# An antibody Fv against a Nif11 domain-containing protein

The target was a Nif11 domain-containing protein from the marine cyanobacterium Prochlorococcus, possibly a single domain of the full protein. Its binding site spanned helices and loops, presenting a pair of lysines, several acidic side chains and a number of aromatic rings.

Target sequence: MLHQADFLREVENSLSYKPYKESLLATCDENGVLTIEDANKMLADHGHDFEEVLEDPYDSDPIKLRERNAHELLAWLGY

Starting Fv: VH: QVQLVESGAEVKKPGSSVKVSCKASGGSLSRYYFSWVRQAPGRGLEWMGRFDFESGGTNYAQNFPGRVTITADKSTSTVYMELRSLTSDDTAVYYCARSRGFFLFVVWGQGTMVTVSS VL: AIRMTQSPSTLSASVGDRVTITCRASQTIDYDVAWYQQKPGKAPKLLIYDDDYLQSGVPSRFSGSGSGTEFTLTISSLQPDDFATYYCQQVDIFLGITFGQGTRLEIK

Structure prediction before any mutation:
Amino acid sequence: MLHQADFLREVENSLSYKPYKESLLATCDENGVLTIEDANKMLADHGHDFEEVLEDPYDSDPIKLRERNAHELLAWLGY
Amino acid sequence: QVQLVESGAEVKKPGSSVKVSCKASGGSLSRYYFSWVRQAPGRGLEWMGRFDFESGGTNYAQNFPGRVTITADKSTSTVYMELRSLTSDDTAVYYCARSRGFFLFVVWGQGTMVTVSS
Amino acid sequence: AIRMTQSPSTLSASVGDRVTITCRASQTIDYDVAWYQQKPGKAPKLLIYDDDYLQSGVPSRFSGSGSGTEFTLTISSLQPDDFATYYCQQVDIFLGITFGQGTRLEIK
């Protein structure tokens, strides 16, 4: 999740956290990789883009981020 | 690369307070939460609370009611944890940890031993 | 409060054994489970997150599984480096972060 002023409110508002995460993971391929379109939409829906992700991987694996691994992108976003 | 360096060991009397520092070096503070996790000798891990540098917000574990204050100094990249009204049950190693997202603790400090003896 | 109960509390095993450590939450949890390894005198090390996804650099003999209230960590063929204490972790929106009480894996 984005760095936000009110963590508890953000967590409460994402009551769909687990269904969203499961839905996203269901759309990736057998290697856990999202299409370019799906990855870009995912980031854009959260106010981000791939330039940000690759510039600061936030302790995620930069190779797997570049490959659009869903688990790594979700973790980058805070899920 | 990214390192969290904690302040040195402390010996305290019951009823006093302790303030432990955690200085981050070699990395960004934004988009990270910084947590304090303690571990009594021979015991498990106990999350105490966290601080968000972006918002200045904090969250505290329920089992430390009113005894913990987490603060930070953005200019020095340092997070502090103050634990008040110490008892011998507070003898523990106190870790700071940087989480990725809400809860994944990837980078940890070396731990600060706090001994509370009567 | 949500409690994470690990079983067994202590597990004795030999190199080459397959071992399974269980973590049970007192109620359905909001976030996926993570697993940590800790050796004496060291800070914990993240092994697995999202229930079954390995952190970079973690050997493939480690695996996770589970859902709902029961989660497991399995080591398929125990190595000398694996003797340590293992903690599960969950997150509750209201109560924050909770660790299991730990499972100490010892050489038999």

Numbering is sequential along each chain. Antibody residues are marked heavy or light, and all others belong to the target. However plausible they seem, the structures and binding effects described here were computed, not measured.

In the starting model, heavy R31 lay against Y58 and W76, while heavy R98 and heavy R100 formed salt bridges with D59 and E72, respectively. Light D32 paired with K18 and K21, light D50 also engaged K21, and light Y53 rested on N69, H71 and E72. Each step edited the best design so far, the incumbent, and was judged against it.

## The first heavy loop and the light-chain face

Step 1 combined heavy D52S with light Y31F, and predicted binding was essentially unchanged. Heavy position 52 had no stable contact with either side chain. Without its hydroxyl, the light-chain ring kept V11 but exchanged Y17 for S14. Elsewhere, light D30 met L15, and heavy R100 lost its salt bridge to E72. The starting design remained the incumbent.

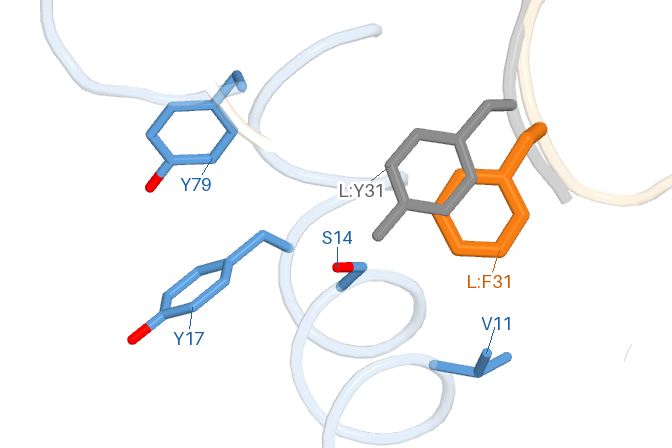
Light Y31F is shown with the old side chain in gray, the new one in orange, and target V11, S14, Y17 and Y79 in blue. In every panel, a dashed line is a polar contact in that particular model; the discussion ignores those that don't recur across predictions.

With heavy Y32R and heavy G57T in step 2, computed binding went down. Heavy Y32 had leaned on Y58, whereas the arginine, in a shifted pose, touched G47 and hydrogen-bonded to the backbone of A44. Heavy R31 lost its packing against Y58 and W76. Heavy position 57 had no lasting contact before or after, which suggested the arginine as the cause without isolating it. Neither edit was kept.

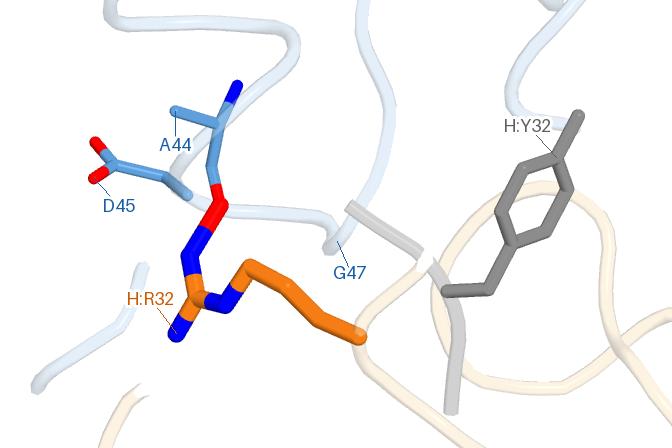
Heavy Y32R appears with target A44, D45 and G47, the old binder laid onto the new pose.

Step 3 made the single edit light D50N, and predicted binding was weaker. The aspartate had formed a salt bridge with K21 and a hydrogen bond with H71. Asparagine still lay against H71 but lost that hydrogen bond, and it offered K21 only a neutral one. Because the two side chains are nearly the same size, the negative charge was probably what mattered. The aspartate stayed.

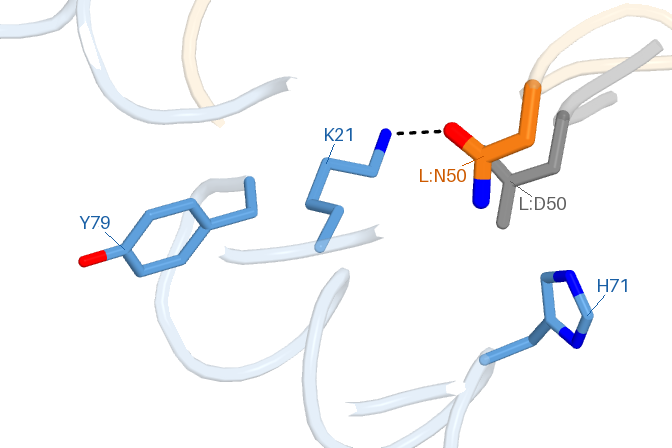
Light D50N is drawn with target K21, H71 and Y79.

Step 4 paired heavy Y32R with heavy F103Y, and computed binding fell. Previously, heavy Y32 had rested on Y58, and heavy F103 had grazed Y17 and Y79. The variant could not be placed reliably on the target, so no new contacts could explain the result. It was discarded.

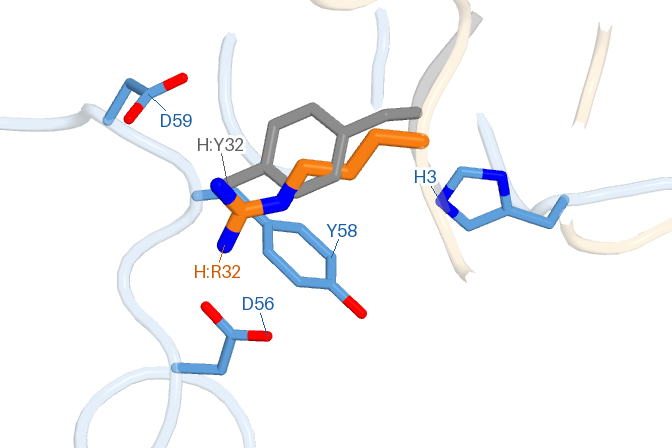
Heavy Y32R is shown with target H3, D56, Y58 and D59, the variant laid onto the earlier design's pose.

## Loops near the target's N-terminal segment

Heavy Y33I, in step 5, left predicted binding about where it was. Neither the aromatic ring nor the branched aliphatic chain held a steady contact, although neighbouring heavy Y32 gained a hydrogen bond to D56. That bond brought no evident advantage, and the edit was dropped.

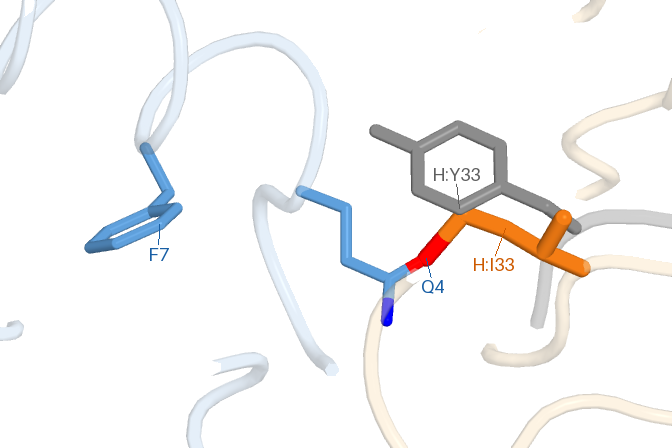
Heavy Y33I appears alongside target Q4 and F7.

In step 6, heavy S55D made no appreciable difference to computed binding. Serine had lacked a regular partner, and aspartate only brushed R9. The charges were complementary, but no salt bridge formed, which may explain the lack of effect. The incumbent stood.

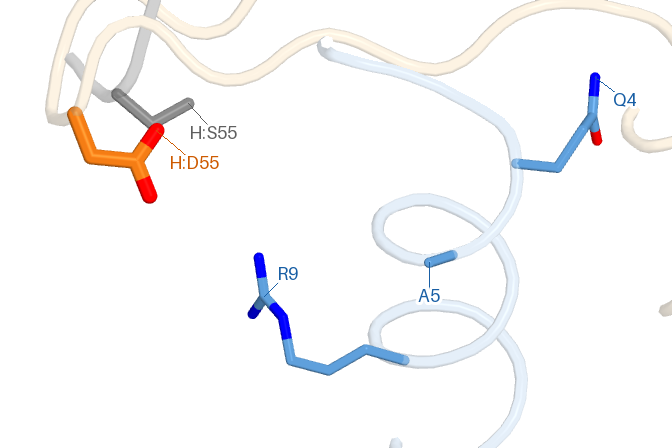
Heavy S55D is drawn with target Q4, A5 and R9.

Step 7 introduced light I93Y, and predicted binding held level. Isoleucine had packed against V11 and E12, while the larger tyrosine merely skimmed L8 and E12. The original packing therefore seemed to contribute little, and tyrosine was not adopted.

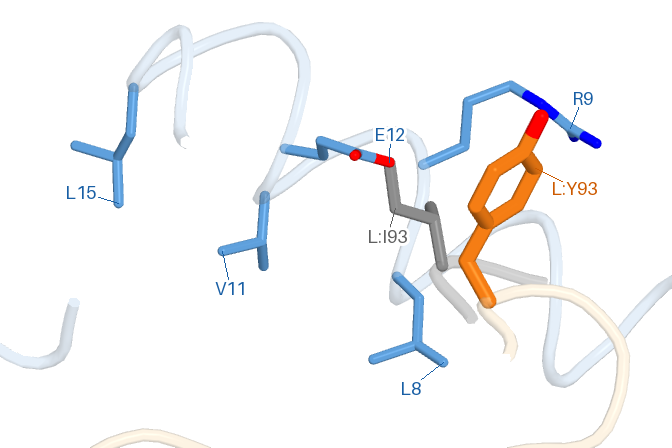
Light I93Y is shown with target L8, R9, V11, E12 and L15.

After heavy D52E in step 8, computed binding was again much the same. Aspartate had made no stable contact, and the longer glutamate just reached L2, H3 and Q4. Heavy Y32 also gained a hydrogen bond to D56. Together with the serine of step 1, this suggested a tolerant position at the rim. The starting design was retained.

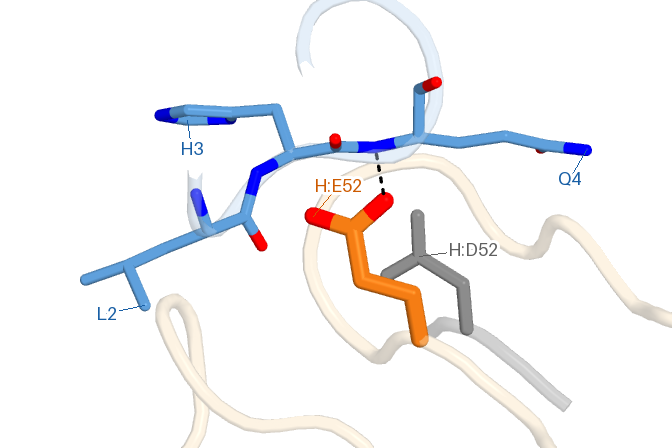
Heavy D52E appears with target L2, H3 and Q4.

## Charged and aromatic positions across both chains

Step 9 joined heavy R31W to heavy R100Q, and predicted binding was far weaker. Heavy R31 had hydrogen-bonded to H48, Y58 and the backbone of W76. Heavy R100 had bonded to S60 and the backbone of D59, besides pairing with E72. No dependable pose emerged for the variant. Removing two well-connected positive side chains from an acidic surface plausibly caused the loss, but their shares could not be separated. Both edits were rejected.

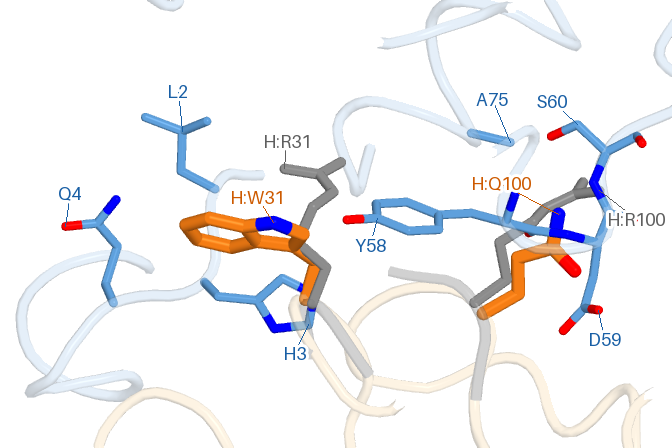
Heavy R100Q and heavy R31W are shown with target residues including Q4, Y58, D59, S60 and A75, the variant laid onto the earlier design's pose.

Heavy Y33R followed in step 10, with no real change in computed binding. Like tyrosine and isoleucine before it, arginine found no steady partner, although light Y53 gained a hydrogen bond to K64. Positive charge apparently did little without an acid to pair with, and the edit was set aside.

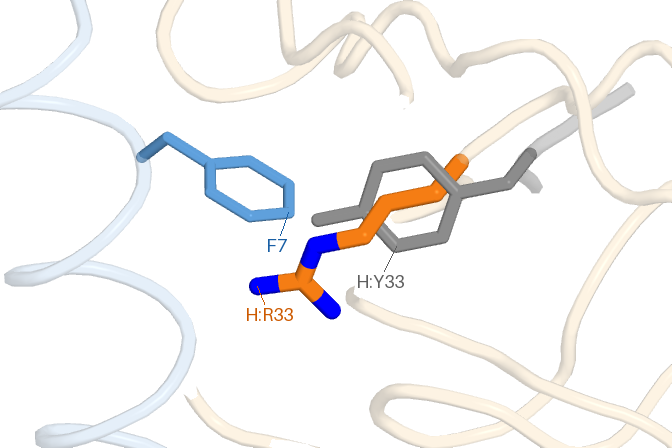
Heavy Y33R is drawn with target F7.

In step 11, heavy S55N and light Y53E together sent computed binding down. Heavy position 55 had no persistent contact in either form. Light Y53 had covered N69, H71 and E72, hydrogen-bonding to N69 and E72, but glutamate kept only the packing against H71. The pose moved, and light S56 lost its hydrogen bond to D61. Losing the ring and placing an acid near E72 were the likely causes, though neither edit was tested alone. The incumbent was unchanged.

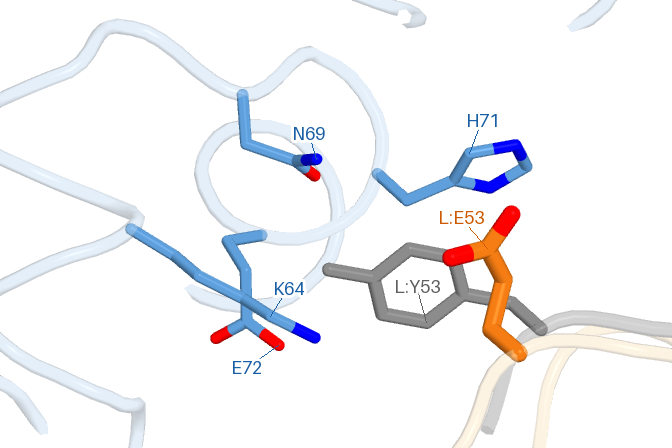
Light Y53E appears with target K64, N69, H71 and E72.

Step 12 tried light Y31E, and predicted binding was neither clearly stronger nor weaker. Packing against V11 and Y17 gave way to a glancing contact with K18. As the pose shifted, heavy R100 gained a hydrogen bond to the backbone of W76 but stopped packing against D59 and S60, and heavy R31 lost its packing against W76. The contacts did not explain why this cost so little. The starting design remained in place.

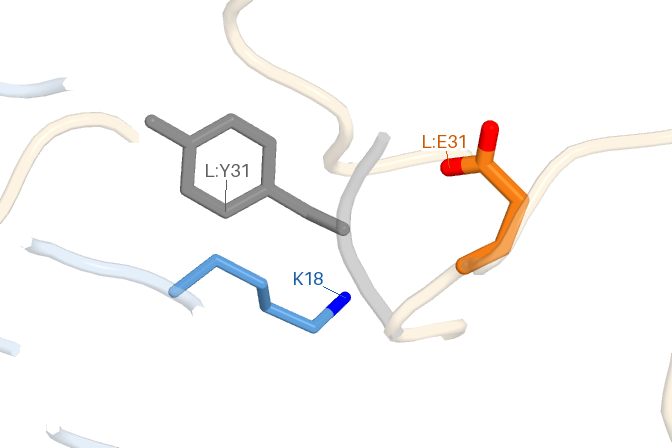
Light Y31E is shown with target K18, the old binder laid onto the new pose.

## The target's lysine pair and acidic loop

Step 13 made the edit light D32F, and predicted binding was stronger. Aspartate had formed salt bridges with K18 and K21, whereas phenylalanine lay against both lysines and E22. The backbone of light Y31 gained a hydrogen bond to K18, light D30 met L15, and heavy F103 met S14. Lysine and glutamate carry hydrocarbon stems beneath their charged tips, and covering these may have been worth more than salt bridges that must compete with water. The light D32F variant became the incumbent.

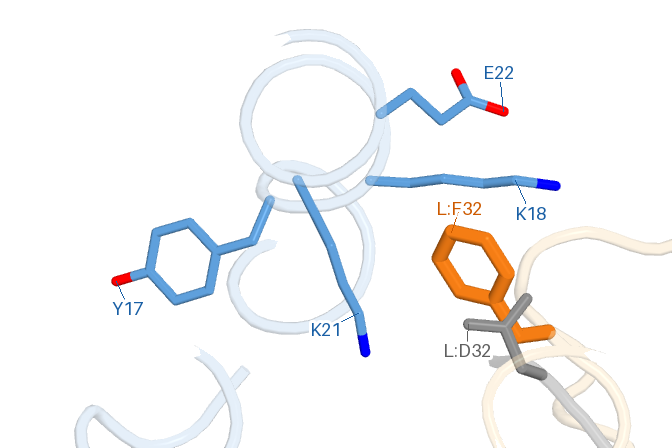
Light D32F is drawn with target Y17, K18, K21 and E22.

On that background, step 14 combined heavy R100S with light Y53F, and computed binding dropped. Serine scarcely reached D59 and A75, giving up the arginine's salt bridge to E72 and hydrogen bond to the D59 backbone. Light F53 preserved the ring's packing but could not hydrogen-bond to N69 or E72. Target E72 thus lost polar partners on both chains, and either loss could have mattered. Neither edit was carried forward.

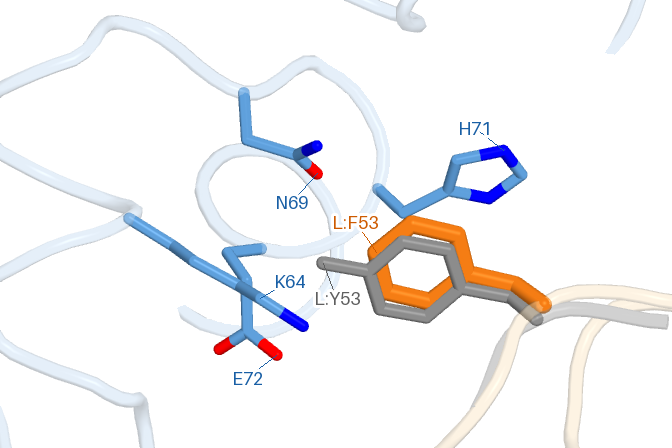
Light Y53F is shown with target K64, N69, H71 and E72.

With heavy R100K alone in step 15, computed binding went up. Lysine retained the salt bridge to E72 and the packing against D59, S60 and A75. The hydrogen bond to the D59 backbone disappeared, as did the contact of heavy V106 with D59, so the contacts did not account for the gain. The new incumbent carried heavy K100 and light F32.

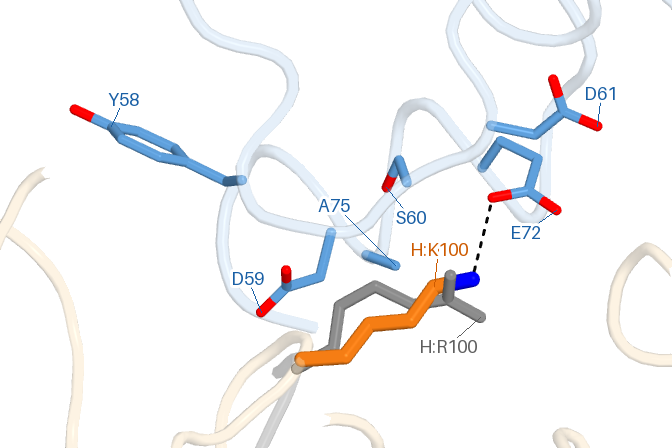
Heavy R100K appears with target Y58, D59, S60, D61, E72 and A75.

Step 16 brought in heavy K100L and light F94G, and predicted binding grew stronger. Leucine gave up the salt bridge to E72 and, in a shifted pose, settled against Y58 and W76, whose rings suit a nonpolar side chain. Light F94 had held no stable contact, and glycine only grazed E12. Heavy V106 returned to D59 and light Y31 packed against Y17 and K21, while several hydrogen bonds were lost, including that from heavy R31 to Y58. The leucine's packing, extra loop freedom from glycine, or both may have helped. Both edits passed into the incumbent.

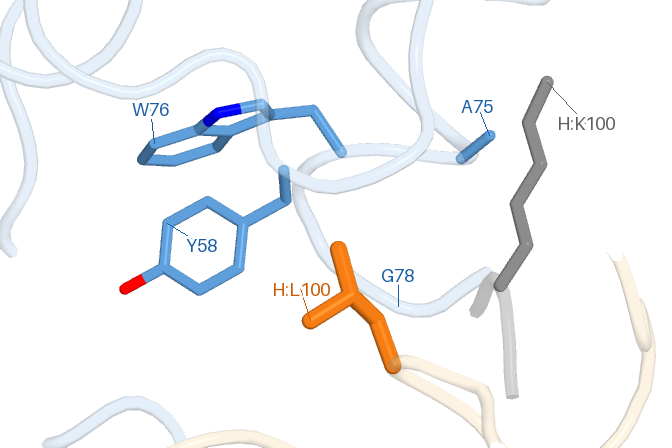
Heavy K100L is drawn with target Y58, A75, W76 and G78, the old binder laid onto the new pose.

Heavy Y32H, in step 17, made predicted binding weaker. Tyrosine had spanned Y58 and D59, but the smaller histidine reached only Y58. The pose shifted, moving heavy L100 from Y58 and W76 onto D59 and A75, and light Y31 lost its packing against K21, although heavy R31 regained its hydrogen bond to Y58. As in step 2, the tyrosine appeared to help hold the heavy chain in position, and it was kept.

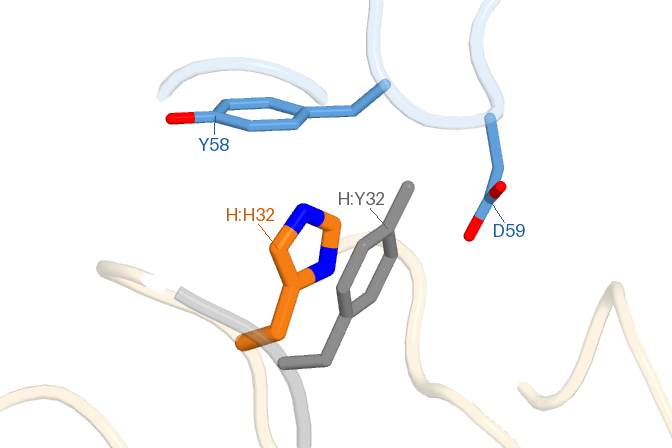
Heavy Y32H is shown with target Y58 and D59.

## The interface as a whole

The best design was the incumbent from step 16, which differed from the start by light D32F, light F94G and heavy R100L. Its predicted binding was far stronger than that of the starting Fv, and its interface was modelled with confidence.

Final Fv: VH: QVQLVESGAEVKKPGSSVKVSCKASGGSLSRYYFSWVRQAPGRGLEWMGRFDFESGGTNYAQNFPGRVTITADKSTSTVYMELRSLTSDDTAVYYCARSLGFFLFVVWGQGTMVTVSS VL: AIRMTQSPSTLSASVGDRVTITCRASQTIDYFVAWYQQKPGKAPKLLIYDDDYLQSGVPSRFSGSGSGTEFTLTISSLQPDDFATYYCQQVDIGLGITFGQGTRLEIK

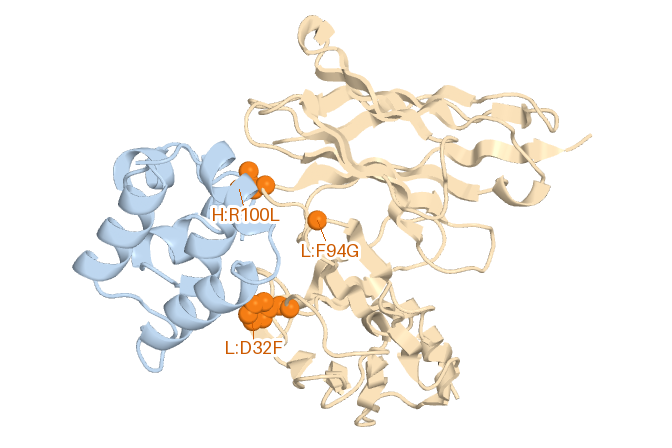
The whole final complex is shown with the target in pale blue, the binder in pale orange, and the side chains that differ from the start as orange spheres.

On the light chain, the predictions favored treating the target's lysines in two ways: an aromatic ring at light 32 against K18, K21 and L25, and a carboxylate at light 50 paired with K21 and bonded to H71. They also favored keeping tyrosine at light 53, with its packing and hydrogen bonds at N69 and E72, although its replacements were tested only alongside other edits.

On the heavy chain, the modelled interface centred on Y58, D59 and W76. It was carried by arginine at heavy 31, tyrosine at heavy 32 and the unedited salt bridge from heavy R98. At heavy 100, lysine was preferred to arginine, and leucine did better still when accompanied by glycine at light 94.

The predictions argued against neutralizing light D50 or replacing heavy Y32 and, less directly, against an acid at light 53 or a neutral polar residue at heavy 100. The substitutions tried at heavy 33 and 52 and at light 31 and 93 made little difference, as did aspartate at heavy 55. Overall, they favored nonpolar packing against the lysine stems and the Y58 and W76 rings, with the salt bridges from light D50 and heavy R98 left intact.